# Designing a minibinder against a NUDIX hydrolase

The target is a NUDIX family hydrolase from Bacillota.

Target sequence: MIRVNFYDLNTIEDSKLRFAVIVARYSDKWIFVRHKKRETWEIPGGHREKDEDINYTASRELIEETGAKDFNIIPICIYSVCRGEEESFGQLFYAKVESLEELPDFEIGEVKLFDSIPENLTYPMIQPYLFNKIDKYLKILN

Starting binder sequence: NINIELLKAKVESIVYQAELLEKSGKFDPEKIKKILKKIEEVSKEFGLSPEKVIEMVMVNMKNPGKSQIEKILKEQ

Modelled complex:
């Protein structure tokens, strides 16, 4: 059984934060990425590298996976994914992207804009919860 | 009150972009202008001097004493 939990920023030990996930908006649409070897869509994100600040990871992964050029990035919360007794942690970000450039990254096959979260997700038990957290955050701000 | 988590995220975004420009090995005035503009935006948003924001960026860069971008930012 997979379960997604949410926590306030700075309430989980920093060394546990292994992933950055960035729900990104461009031209009033959502950015999703498809890896070359997959047919499914993902929210931009990836692993924290050795000696990286989690916020640095978020900007790096956003740029590398989407070609985001001009953007404003905001930390929103911490999330965890529980798989039985195993629990992993990441930090969830929102980014408003103003411009994109062509990708140099060979791993990403396509960057695509959607009006709403696509149905064929790589992580269907996880990513809808992450997306909805951001969507709700934006609607509360009005 | 200053939102420290938001400040850290914006500073680290500038750090990564400055490092990316440095790695390119190219003098790119347009990208330099964009980095300086983001420094000004953080300065205004958080009530910090531009010099203080530059200091925060430099402290978090991996090669702070050897960077041409560092020299340009310090001249501002």
């Amino acid at each position: 059984m997979i379960r997604v939990n949410f926590y306030d920023l700075n309430t989980i030990e920093d060394s546990k934060l292994r992933f950055a996930v960035i729900v990104a908006r461009y031209s009033d649409k959502w950015i999703f990425v498809r890896h070359k070897k997959r047919e499914t869509w993902e929210i931009p994100g990836g692993h924290r590298e050795k000696d990286e600040d989690i916020n640095y990871t978020a900007s790096r992964e956003l740029i590398e996976e989407t070609g985001a050029k001009d953007f404003n990035i905001i930390p929103i919360c911490i999330y965890s994914v529980c798989r039985g007794e195993e629990e992993s942690f990441g930090q969830l970000f929102y980014a408003k992207v103003e411009s994109l450039e062509e990708l140099p990254d060979f791993e990403i096959g396509e960057v695509k804009l959607f009006d709403s979260i696509p149905e064929n997700l790589t992580y269907p038990m996880i990513q809808p919860y992450l997306f909805n957290k951001i969507d709700k955050y934006l609607k509360i701000l009005n | 009150n200053i939102n420290i988590e938001l400040l850290k995220a914006k500073v680290e975004s500038i750090v990564y972009q400055a490092e990316l420009l440095e790695k390119s090995g190219k003098f790119d005035p347009e990208k330099i202008k964009k980095i300086l503009k983001k420094i000004e935006e953080v300065s205004k948003e958080f009530g910090l001097s531009p010099e203080k924001v530059i200091e925060m960026v430099m402290v978090n860069m991996k090669n702070p004493g050897k960077s041409q971008i560092e020299k340009i930012l310090k001249e501002q």

All the structures and binding outcomes described here come from computation, and none has been measured.

Trial 1. What happens when V15A shortens a side chain on the binder's first helix? Prediction: The calculation strongly disfavors it, so the starting sequence remains the working design. Binder Val15 rests against target Tyr56, whereas the alanine variant cannot be placed reliably on the target. Valine's two methyl groups probably provide nonpolar contact with the ring that alanine is too short to make.

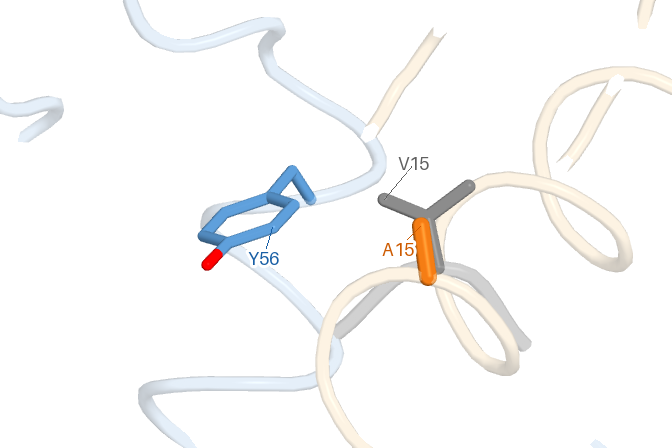
V15A beside target Tyr56, with the old side chain in gray, the new one in orange and the target residue in blue. Throughout, dashed lines are the polar contacts of just the one model drawn; the text counts only contacts that most of the models share.

Trial 2. How does the design respond to L20K, which puts a positive charge farther along the same helix? Prediction: The change is strongly disfavored and is dropped. Binder Leu20 has no consistent partner on the target, yet with lysine there the model finds no convincing complex. The contacts do not explain this, though leucine may support the binder's own fold.

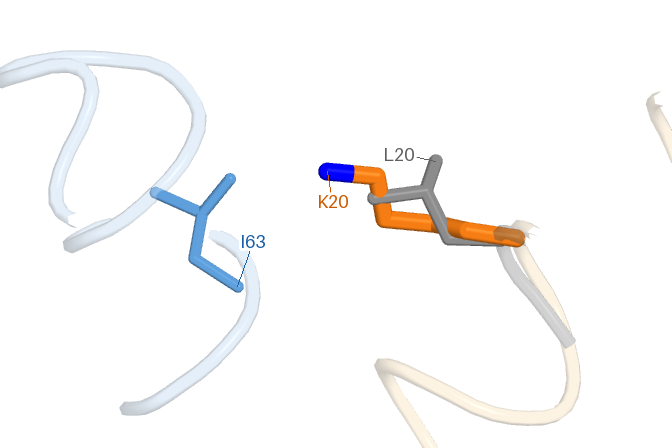
L20K near target Ile63, with the variant overlaid on the working design's pose.

Trial 3. What about the opposite exchange, K62L, in a binder loop? Prediction: It too is heavily disfavored, and lysine stays. Binder Lys62 only grazes target Tyr56, but the leucine variant has no dependable binding arrangement. So faint a contact does not account for so large a loss.

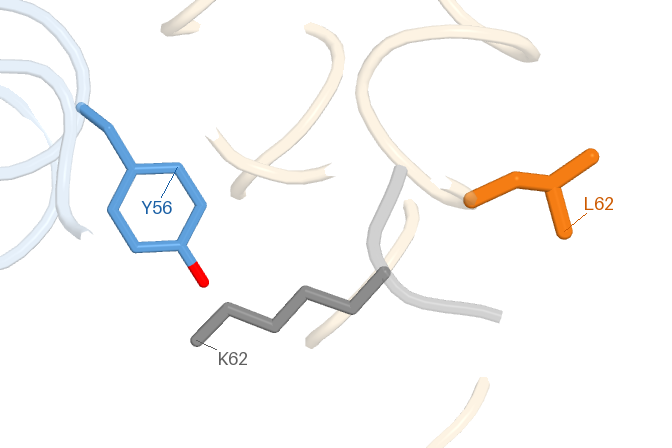
K62L near target Tyr56, superimposed on the working design's pose.

Trial 4. What does M58F, an aromatic ring in the binder's third helix, do? Prediction: The calculation disfavors it by a wide margin, and methionine is retained. Binder Met58 makes no lasting contact with the target, so no lost interaction explains why the variant's placement becomes uncertain. One possibility is that a rigid ring fits among the binder's helices less well than a flexible chain.

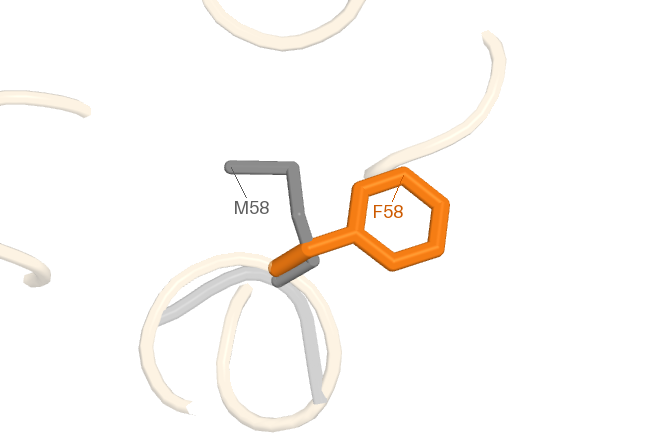
M58F overlaid on the working design's pose, with no target residue near enough to be drawn.

Trial 5. Back on the first helix, how does Q17W fare? Prediction: It is strongly disfavored and is set aside. Binder Gln17 lies against target Ile63, and with tryptophan the model loses confidence in how the proteins meet. Although a nonpolar ring can suit an isoleucine neighbor, this one may be too bulky for the space.

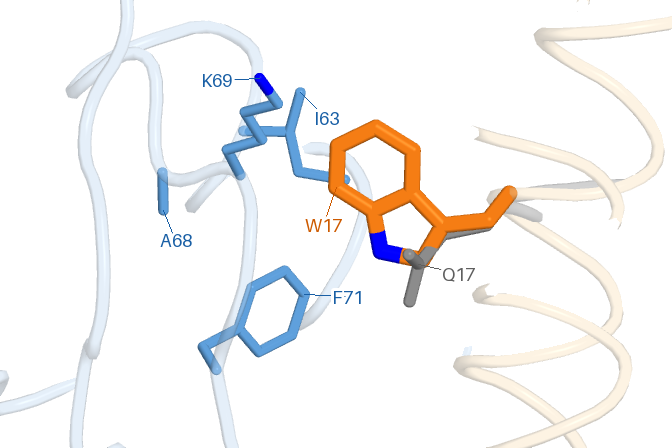
Q17W laid onto the working design's pose, among target Ile63, Ala68, Lys69 and Phe71.

Trial 6. What follows when K10L makes a first-helix position nonpolar? Prediction: The calculation strongly disfavors the change, leaving the working design as it is. Binder Lys10 donates a hydrogen bond to target Asn72. Leucine's side chain cannot do so, and the variant has no well-defined position on the target, which suggests that this spot needs a polar partner.

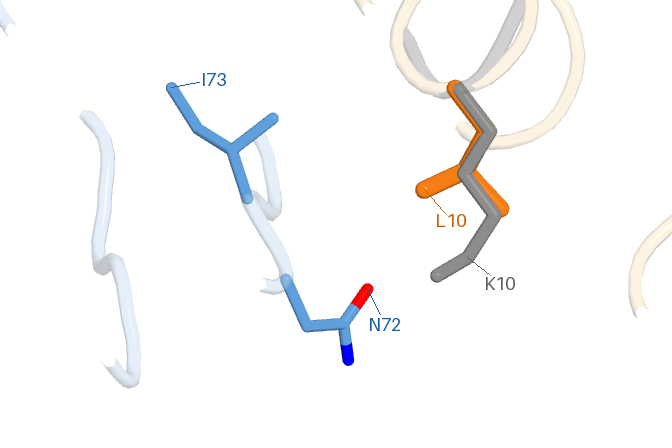
K10L beside target Asn72 and Ile73, shown on the working design's pose.

Trial 7. On the second helix, what comes of K34R, which trades one positive side chain for another? Prediction: It is favored by the calculation and enters the working design. Binder Lys34 forms a salt bridge with target Asp70 while sitting near the like charge of target Lys69. Arg34 is still near that charge, but it packs against both residues, with no salt bridge seen in this model. The gain plausibly comes from the broader surface of arginine's flat guanidinium group.

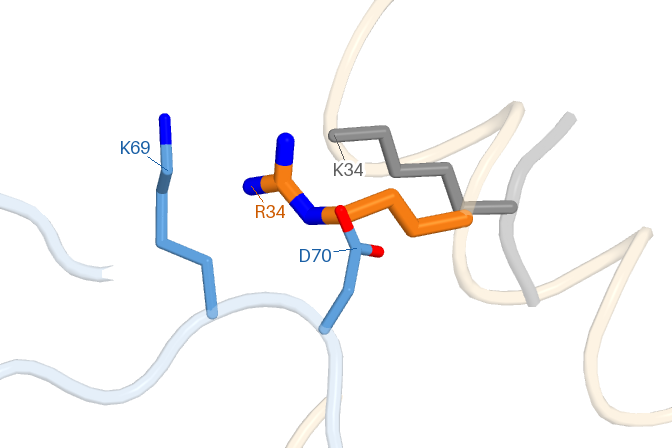
K34R next to target Lys69 and Asp70.

Trial 8. What if R34V puts a short, uncharged side chain at that position? Prediction: The change is disfavored, so arginine stays. Binder Val34 still touches target Asp70 and removes the like-charge pairing with target Lys69, but it also gives up the packing against that lysine. Elsewhere, binder Lys31 gains a salt bridge to target Glu101. Arginine's reach and charge appear to be worth more than these compensations.

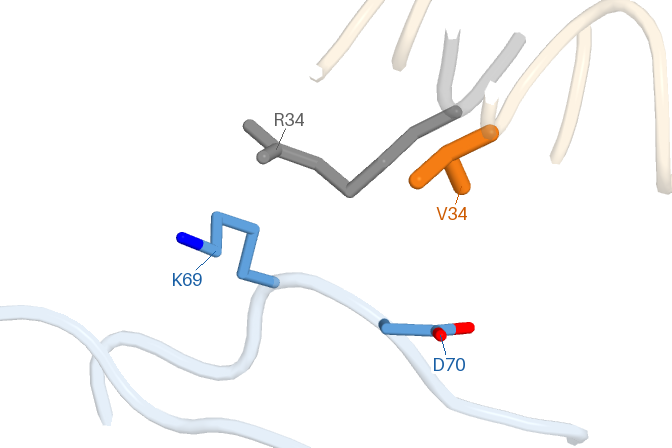
R34V with target Lys69 and Asp70.

Trial 9. One turn along the second helix, what is the effect of K38Y? Prediction: It is strongly disfavored and is not kept. Binder Lys38 hydrogen-bonds to the backbone of target Phe71, while the tyrosine variant yields no trustworthy complex. Tyrosine can also donate a hydrogen bond, but its stiff ring probably cannot bring the donor to the place that flexible lysine reaches.

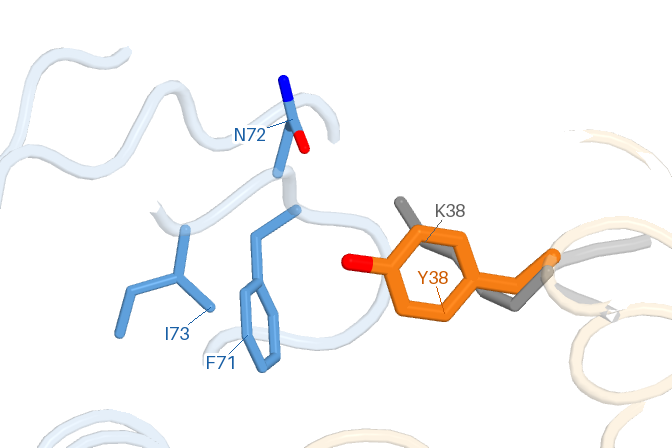
K38Y superimposed on the working design's pose, near target Phe71, Asn72 and Ile73.

Trial 10. How does the calculation treat A9L, a larger nonpolar residue on the first helix? Prediction: It disfavors the change heavily, and alanine remains. Binder Ala9 nestles against target Asn55 and Pro75, and with leucine no reliable fit emerges. The likely reason is that a space suited to one methyl group cannot take three more carbons without pushing the helix away.

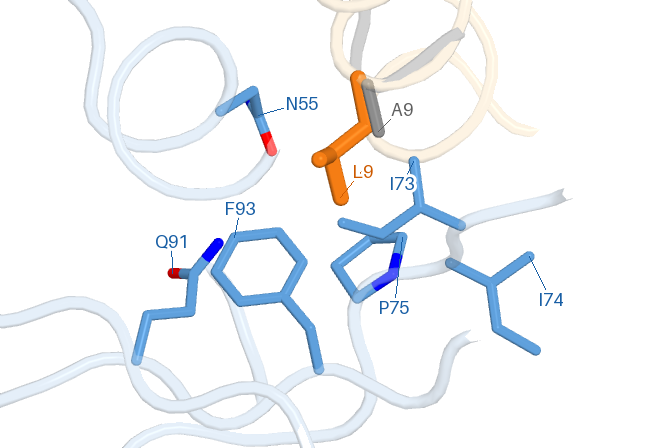
A9L on the working design's pose, with target Asn55, Ile73, Ile74, Pro75, Gln91 and Phe93.

Trial 11. What happens when Y16F removes a hydroxyl group from the first helix? Prediction: The change is disfavored, and the working design keeps tyrosine. Binder Tyr16 lies across target Tyr56, Ser59, Arg60 and Ile63, all on one helix. Phe16 preserves the other contacts but loses the one with Ser59. The ring thus seems to do much of the packing, with the hydroxyl extending it or helping to seat it.

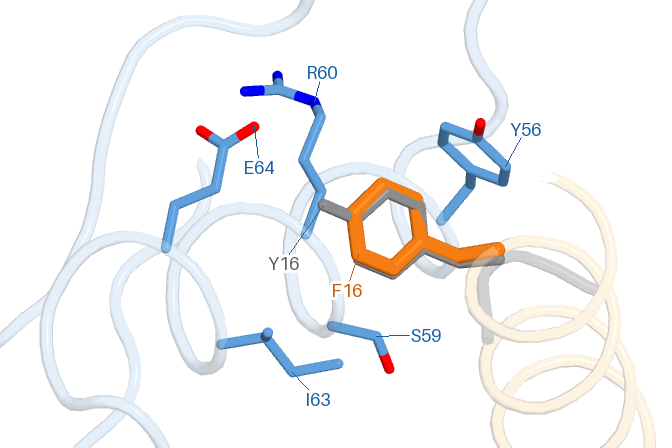
Y16F among target Tyr56, Ser59, Arg60, Ile63 and Glu64.

Trial 12. What does reversing a second-helix charge with R34E bring? Prediction: The calculation strongly disfavors it, so binder Arg34 is retained. Arginine contacts both Lys69 and Asp70 of the target, whereas the glutamate variant cannot be positioned with confidence. Glutamate might attract the lysine, but repulsion from the aspartate probably dominates. That reading fits the order at this position, with positive arginine ahead of neutral valine and negative glutamate far behind.

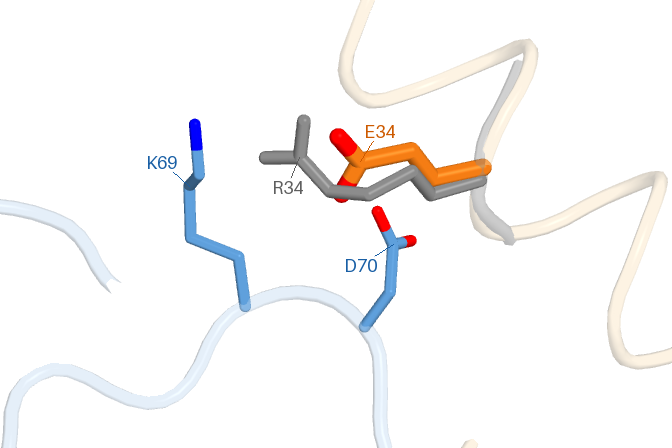
R34E beside target Lys69 and Asp70, overlaid on the working design's pose.

Trial 13. And what of K38D, a charge reversal on the same helix? Prediction: It is disfavored by a large margin and is discarded. With aspartate in place of binder Lys38, which bonds to the backbone of target Phe71, the model settles on no credible complex. Aspartate is short and, when charged, has no side-chain hydrogen to donate. Together with K38Y, this points to a need for a long, flexible donor, perhaps a positive one.

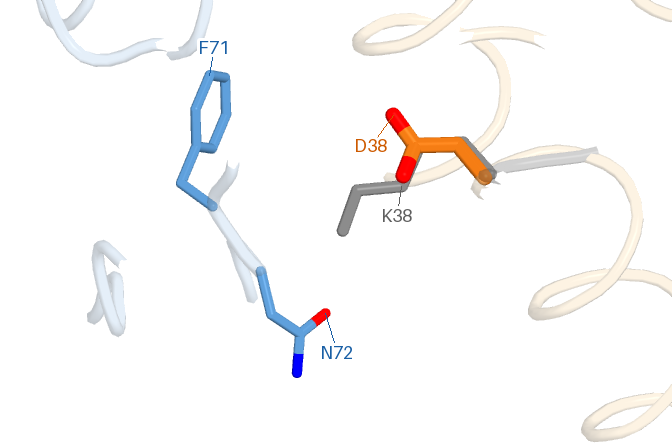
K38D laid onto the working design's pose, near target Phe71 and Asn72.

Trial 14. How does S13E, in the middle of the first helix, turn out? Prediction: The calculation strongly disfavors it, and serine stays. Binder Ser13 shares a hydrogen bond with target Ser59, while the glutamate variant's binding geometry is unresolved. A bond between such short residues implies a close approach, which probably leaves little room for a longer, charged side chain.

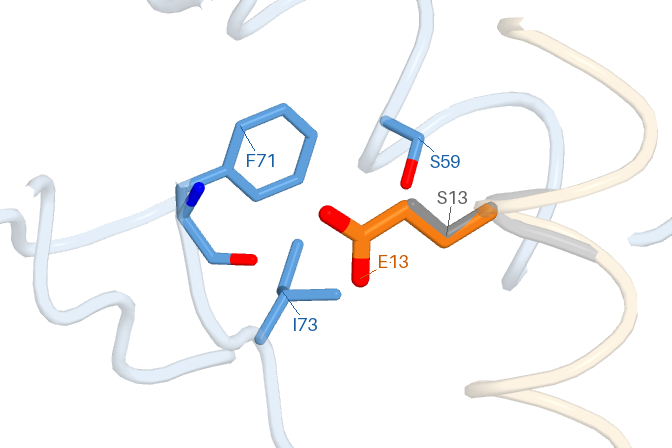
S13E with target Ser59, Phe71 and Ile73, shown on the working design's pose.

Trial 15. What results when K10Q replaces a first-helix charge with a neutral amide? Prediction: The change is favored and joins K34R in the working design. Binder Gln10 keeps the hydrogen bond that lysine makes to target Asn72 and adds one to the backbone of target Ile73. An amide can both donate and accept hydrogen bonds, which suits the exposed polar groups of a strand. Read alongside K10L, this suggests that hydrogen bonding matters here more than charge.

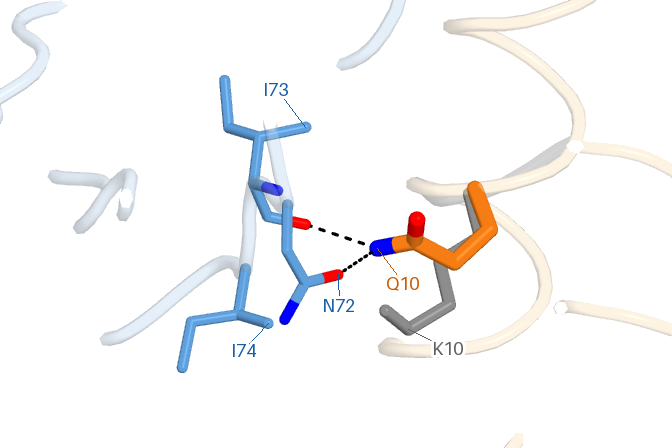
K10Q alongside target Asn72, Ile73 and Ile74.

Trial 16. What does E12M do by exchanging a first-helix acid for a flexible nonpolar chain? Prediction: The calculation favors it, and it is carried into the working design. Binder Glu12 packs against target Asp53, Asn55 and Tyr56, which brings its negative charge close to that of Asp53. Met12 touches the same residues without the charge. The benefit most likely comes from relieving repulsion while preserving the packing.

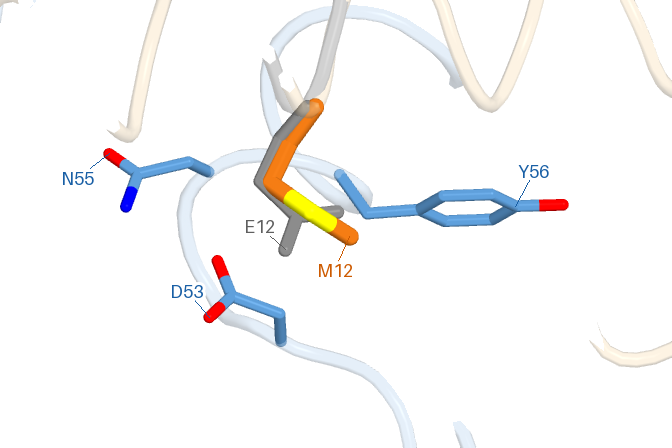
E12M against target Asp53, Asn55 and Tyr56.

The best design overall carries K10Q/E12M/K34R. The calculation strongly favors it over the start, and its interface is predicted with confidence. In this model, binder Arg34 forms a salt bridge with target Asp70, and binder Glu5 packs against and hydrogen-bonds to target Asn10, although neither feature can be credited to a single change.

Final binder sequence: NINIELLKAQVMSIVYQAELLEKSGKFDPEKIKRILKKIEEVSKEFGLSPEKVIEMVMVNMKNPGKSQIEKILKEQ

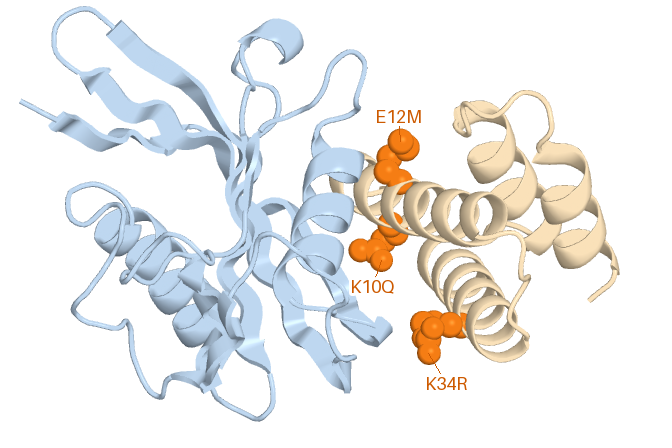
The whole final complex, with the target in pale blue, the binder in pale orange and the side chains changed by K10Q/E12M/K34R as orange spheres.

What, then, does this target want from a binder? The predictions favor a first helix that spans the target's helix from Asn55 to Ile63 and the neighboring strand. Against the target helix, they favor binder Val15 for nonpolar contact, Tyr16 with its hydroxyl intact, and uncharged Met12 beside target Asp53. Where the fit appears tight, they prefer the small binder residues Ala9 and Ser13. Binder Glu5, Leu6 and Glu19 also touch target Leu9, Ile74 and Tyr56, respectively, but no trial tests them.

Along the target strand, the predictions favor polar side chains with reach: an amide at binder position 10 for target Asn72 and the Ile73 backbone, lysine at 38 for the target's Phe71 backbone, and arginine at 34 for target Lys69 and Asp70. In the binder, they argue against acids at 12, 13, 34 and 38, added bulk at 9, 17 and 38, and nonpolar replacements at 10 and 34. They also favor keeping binder Leu20, Met58 and Lys62, where the changes tried are costly to predicted binding even though these residues have little or no contact with the target.